User: The target is acyl carrier protein from Pseudoalteromonas: MSVDRGNLTMLFVDTLKINDADLNKSFSESGGNSVLAMKFILRAKKESGLEIPMEWLFNNKPISQLIDDIHDLSL

The starting antibody Fv, numbered sequentially along each chain, is: VH: EVQLVESGGGLVQPGGSLRLSCAASGFRFDRFSMNWVRQAPGKGLEWVGFIGSERNGGTTEYSTSVKGRFTISRDNSKNTLYLQMNSLRAEDTAVYYCARVGLAFAFDFWGQGTLVTVSS VL: DIQMTQSPSSLSASVGDRVTITCRASSSVDFLHWYQQKPGKAPKLLIYDVSNLESGVPSRFSGSGSGTDYTLTISSLQPEDFATYYCQQFYDNTYTFGQGTKLEIK

Advisor: All structures and binding effects here come from computation, and none is measured in a laboratory.

User: What does F32W do in CDR-H1 of VH?

Advisor: VH Phe32 rests against the target's Glu51 and Pro53. With tryptophan, the design is predicted to bind better and becomes the reference. The larger ring also reaches target Ile52, so it probably covers this loop more fully, although VH Asn56 loses a hydrogen bond to target Asn59.

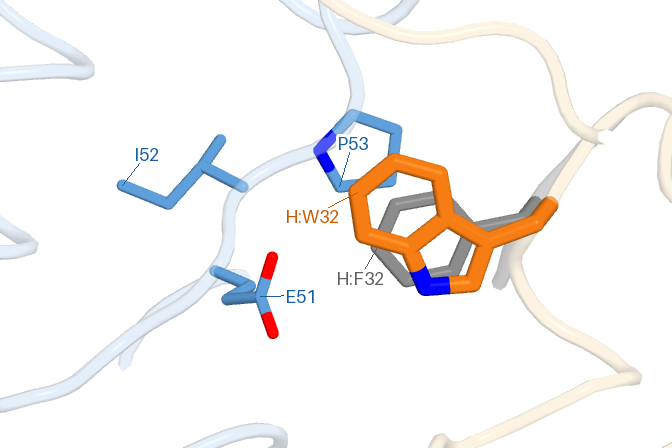
VH F32W beside target Glu51, Ile52 and Pro53, with the old side chain gray, the new one orange and the target's residues blue. Throughout, dashed lines are the polar contacts of just the one model drawn; the text follows the consensus of the predictions, so the two can differ.

User: And R31K, next door?

Advisor: VH Arg31 lies against target Trp56 and Leu73. Computed binding goes up sharply, and the replacement is kept. Lysine touches the same residues, while VH Arg55 loses its packing against target Asp69. These contacts do not explain so large a gain.

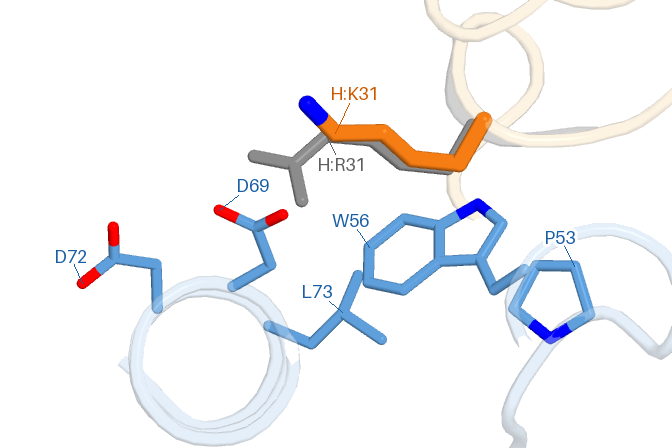
VH R31K with target Pro53, Trp56, Asp69, Asp72 and Leu73.

User: What about F105E in CDR-H3?

Advisor: VH Phe105 sits against target Met54, Glu55 and Phe58. This design is predicted to bind far worse, so phenylalanine stays. No reliable binding arrangement emerges, leaving the new contacts unknown. Glutamate would plausibly forfeit hydrophobic packing and bring a negative charge close to target Glu55.

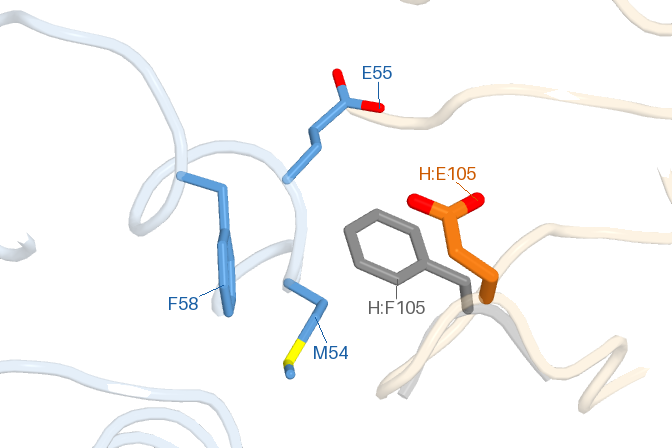
VH F105E laid onto the earlier design's pose, with target Met54, Glu55 and Phe58.

User: How does S53N in CDR-H2 fare?

Advisor: VH Ser53 forms a hydrogen bond with target Glu55. Computed binding goes down steeply, and the reference stands. Asparagine makes that bond too, so the contacts offer no clear cause. Its extra bulk may fit poorly here.

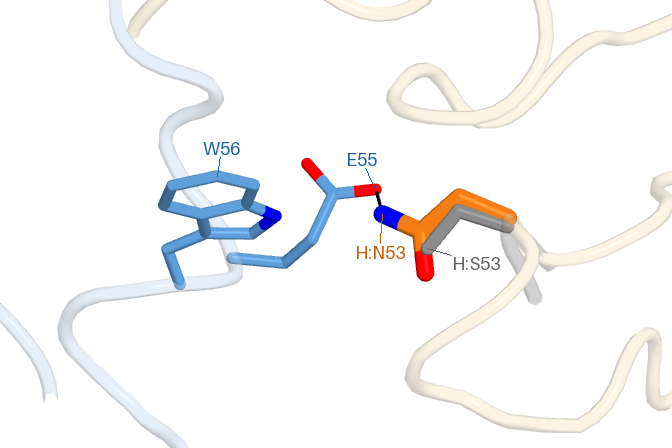
VH S53N near target Glu55 and Trp56.

User: What happens with S33R in CDR-H1?

Advisor: VH Ser33 also hydrogen-bonds to target Glu55. The design is predicted to bind better and takes over as the reference. Arginine lies along that glutamate and forms a salt bridge with it, the likely source of the gain. New hydrogen bonds involving backbone atoms also link VH Ser53 to target Glu55, and VH Arg55 to target Trp56 and Lys61.

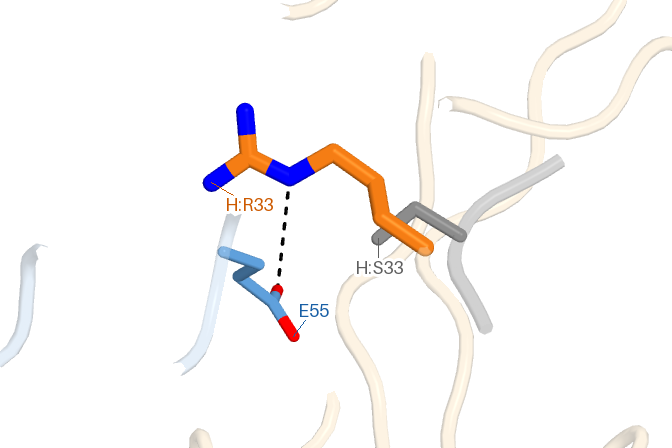
VH S33R with target Glu55.

User: And R55L in CDR-H2?

Advisor: VH Arg55 touches target Trp56 and Asp69, forms a salt bridge with the latter, and hydrogen-bonds to Asn59 and the Trp56 backbone. Its own backbone bonds to target Lys61, whose positive charge is close to its own. Computed binding is about the same, so the reference stays. Leucine retains the packing and the bond to Lys61. Relief from charge repulsion may offset the lost polar contacts.

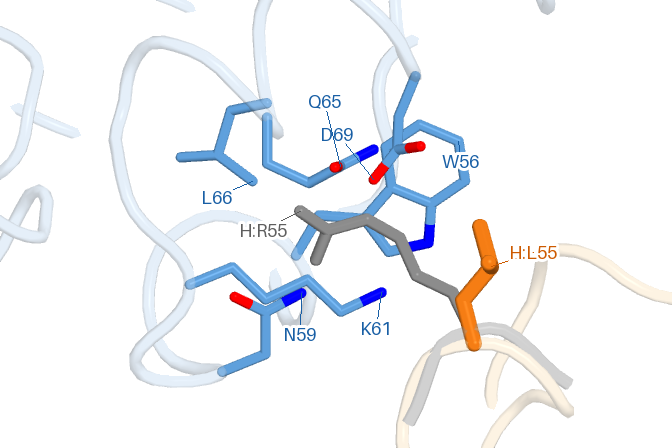
VH R55L among target Trp56, Asn59, Lys61, Gln65, Leu66 and Asp69.

User: What if VH takes R55Y together with A104G in CDR-H3?

Advisor: VH Arg55 has the contacts just described, and VH Ala104 only grazes target Met38 and Met54. The pair is predicted to bind better, and both replacements carry forward. Tyrosine nestles against target Trp56, Lys61, Leu66 and Asp69 and hydrogen-bonds to Asp69. Glycine remains marginal, and VH Arg33 loses its packing against target Glu55. A broad, uncharged ring with a polar tip plausibly suits this mixed surface, but neither replacement can be credited alone.

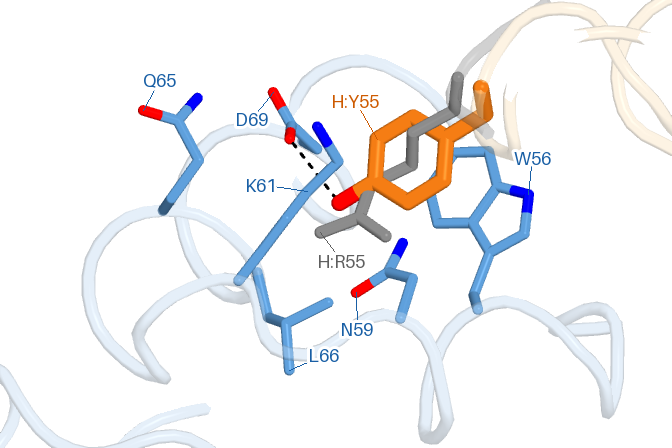
VH R55Y among target Trp56, Asn59, Lys61, Gln65, Leu66 and Asp69.

User: What does S53R do in VH?

Advisor: VH Ser53 now bonds to target Glu55 through both backbone and side chain. Computed binding goes down, and serine is retained. Arginine forms a salt bridge with that glutamate, but the binder adopts a different pose. As with asparagine, the original arrangement may lack room for a larger side chain.

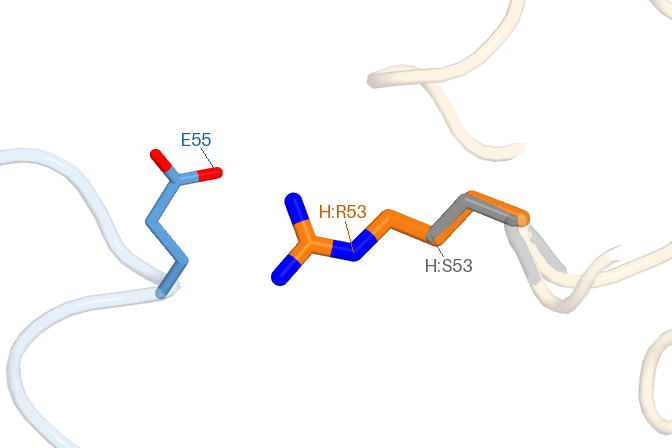
VH S53R with target Glu55, the old binder laid onto the new pose.

User: How about L103V in CDR-H3?

Advisor: VH Leu103 meets Met38, Ile41 and Leu42 on a target helix. Predicted binding hardly changes, and the reference keeps leucine. The shorter valine misses Ile41 but holds the other two, while VL Phe31 gains contact with target Met38. Either hydrophobic side chain seems adequate for this patch.

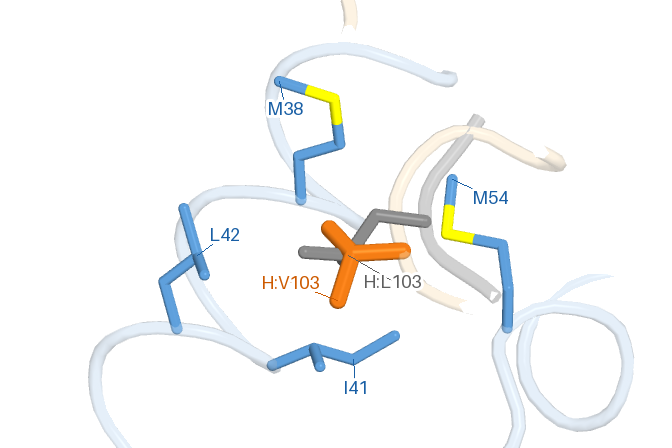
VH L103V with target Met38, Ile41, Leu42 and Met54.

User: And R28N in CDR-H1?

Advisor: VH Arg28 leans on target Leu73 and hydrogen-bonds to its backbone. Computed binding stays roughly level, so the replacement is not adopted. Asparagine keeps the packing without the bond, suggesting that this bond near the target's chain end contributes little.

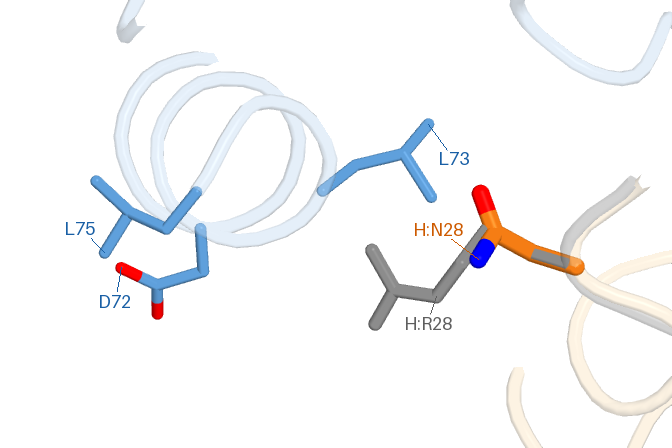
VH R28N near target Asp72, Leu73 and Leu75.

User: What comes of S53P in VH?

Advisor: VH Ser53 still holds target Glu55 through backbone and side chain. The design is predicted to bind worse and is set aside. Proline touches the glutamate but has neither a hydroxyl nor a backbone NH to donate a bond. VH Arg28 also loses packing with target Leu73, VH Tyr55 with target Leu66, and VH Asn56 loses its bond to target Asn59. The rigid ring may unsettle the loop.

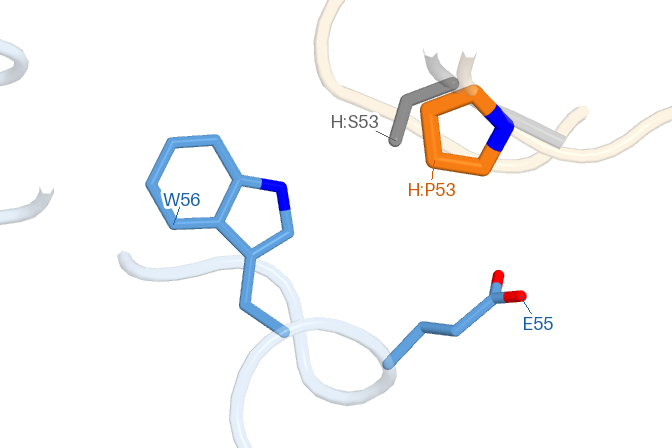
VH S53P near target Glu55 and Trp56.

User: What about VH K31Y combined with VL V50A in CDR-L2?

Advisor: VH Lys31 rests on target Trp56 and Leu73, and its backbone bonds to Trp56. VL Val50 has no lasting contact with the target. Computed binding goes down, and neither replacement is kept. Tyrosine preserves lysine's contacts and alanine adds none, so the cause is unclear, and this design cannot separate their effects.

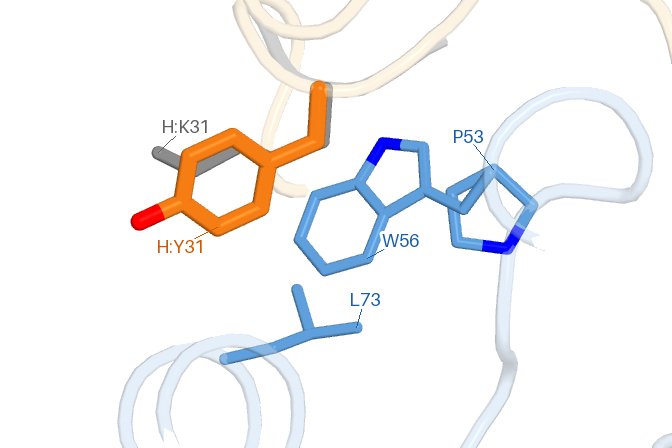
VH K31Y with target Pro53, Trp56 and Leu73.

User: How does G52R in CDR-H2 turn out?

Advisor: VH Gly52 makes only slight contact with target Glu55. This design is predicted to bind better and becomes the reference. Arginine itself scarcely meets the glutamate, but VH Arg33 regains its packing there. Support for that neighbor, or more positive charge near the acid, could account for the gain.

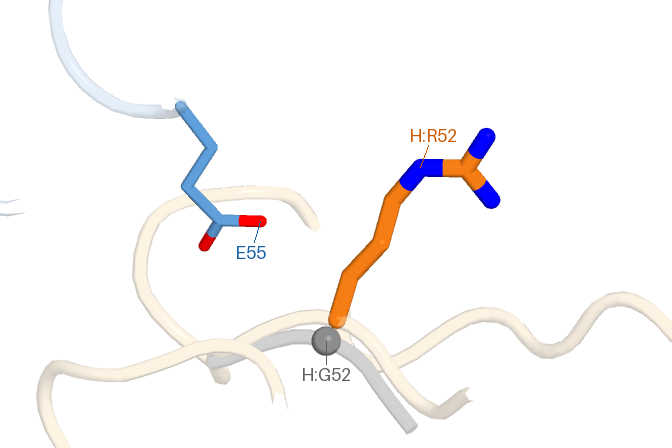
VH G52R with target Glu55.

User: And R52K at that same position?

Advisor: VH Arg52 just brushes target Glu55. Computed binding is essentially unchanged, and arginine remains. Lysine's contact is equally faint, which fits the idea that a long, positive side chain is enough here.

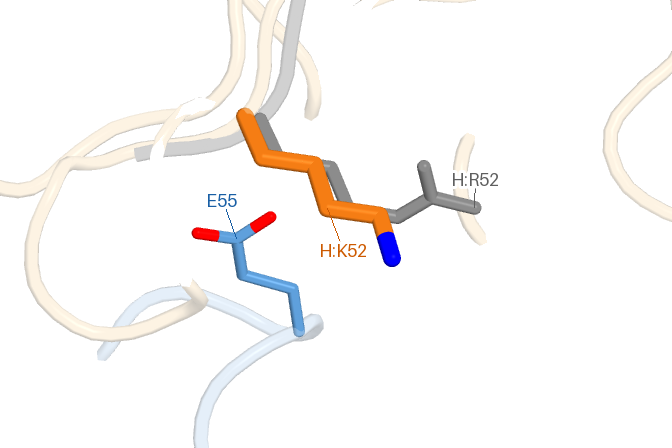
VH R52K with target Glu55.

User: What does VH K31Y do on its own?

Advisor: VH Lys31 still touches target Trp56 and Leu73, with its backbone bond to Trp56. The design is predicted to bind far worse, so lysine stays. Tyrosine again makes the same contacts, which leaves the loss unexplained, though it could account for the earlier pair's decline. Since lysine also outperforms arginine, this spot may prefer a slim, flexible side chain to one with a broad, flat end.

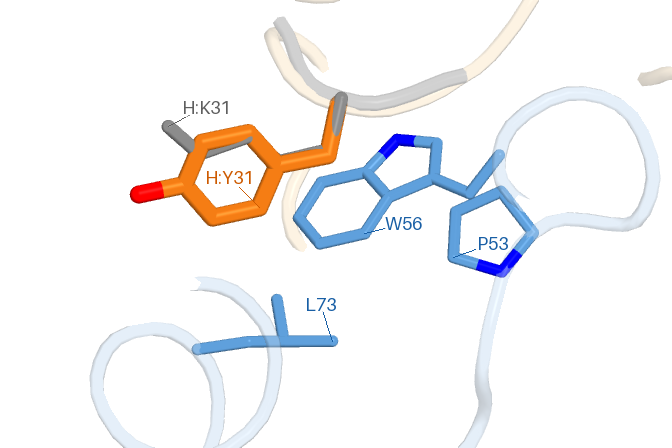
VH K31Y with target Pro53, Trp56 and Leu73.

User: What about F31T in CDR-L1 of VL?

Advisor: VL Phe31 lies against target Ser34. Predicted binding is much the same, and the reference is unchanged. Threonine hardly reaches the serine, so the ring's contact probably adds little.

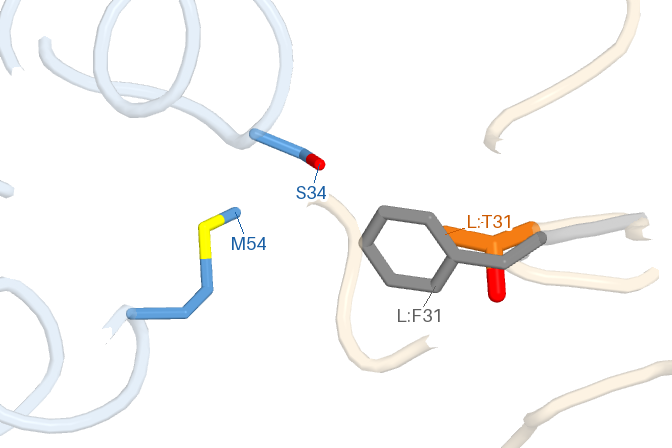
VL F31T near target Ser34 and Met54.

User: And VH N56H in CDR-H2 with Y48F in the VL framework?

Advisor: VH Asn56 touches target Glu55 and Asn59, hydrogen-bonding to Asn59 and the Glu55 backbone. VL Tyr48 rests on target Met38. Computed binding goes down, and both replacements are dropped. Histidine keeps its contacts except the bond to Asn59, and phenylalanine still meets Met38. VH Tyr55 gains packing and a backbone bond with target Asn59. The lost bond may matter, but either replacement could be responsible.

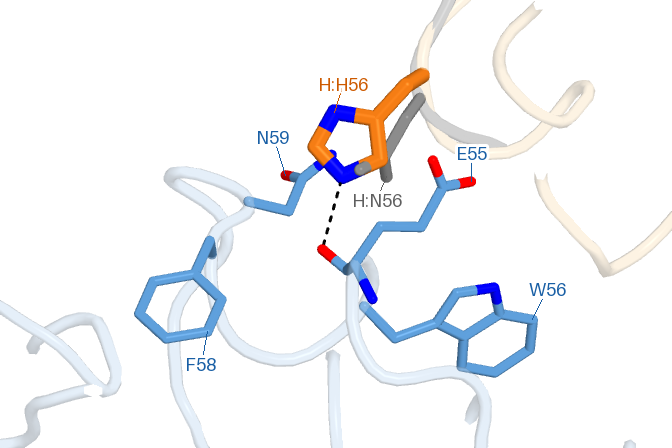
VH N56H with target Glu55, Trp56, Phe58 and Asn59.

User: Which design is best overall?

Advisor: It is the reference carrying VH R31K, F32W, S33R, G52R, R55Y and A104G, with VL unchanged. It is predicted to bind far better than the start, and its modelled interface is confident.

Its sequence is: VH: EVQLVESGGGLVQPGGSLRLSCAASGFRFDKWRMNWVRQAPGKGLEWVGFIRSEYNGGTTEYSTSVKGRFTISRDNSKNTLYLQMNSLRAEDTAVYYCARVGLGFAFDFWGQGTLVTVSS VL: DIQMTQSPSSLSASVGDRVTITCRASSSVDFLHWYQQKPGKAPKLLIYDVSNLESGVPSRFSGSGSGTDYTLTISSLQPEDFATYYCQQFYDNTYTFGQGTKLEIK

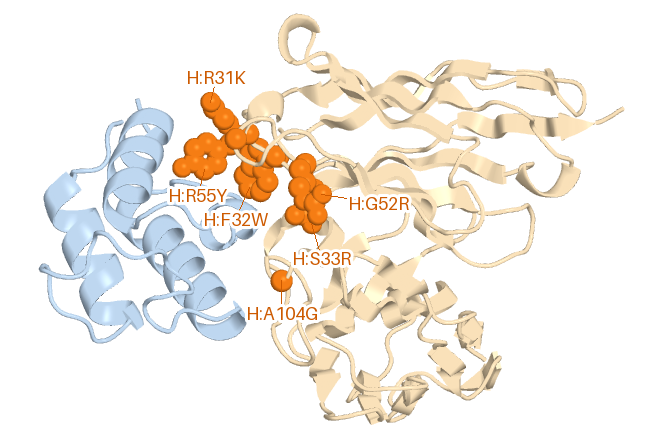
The whole final complex, with the target pale blue, the binder pale orange and side chains that differ from the start as orange spheres.

User: What does this target want from a binder?

Advisor: The predictions favor surrounding target Glu55 with positive charge and hydrogen bonds: arginine at VH 33, arginine or lysine at VH 52, and a small serine at VH 53. VH Asn56 adds bonds to target Glu55 and Asn59, and VH Arg100 pairs with target Glu51, though neither is tested alone.

They also favor aromatic cover from VH Trp32 over target Glu51 to Pro53, and from VH Phe105 over target Met54 and Phe58. VH Tyr55, introduced alongside Gly104, spans target Trp56, Lys61, Leu66 and Asp69. Lysine is preferred at VH 31, against target Trp56 and Leu73, while leucine or valine at VH 103 serves the hydrophobic patch around target Met38. VH 28 and VL 31 appear more tolerant.

The replacements to avoid, by these predictions, are glutamate at VH 105, tyrosine at VH 31, and asparagine, arginine or proline at VH 53.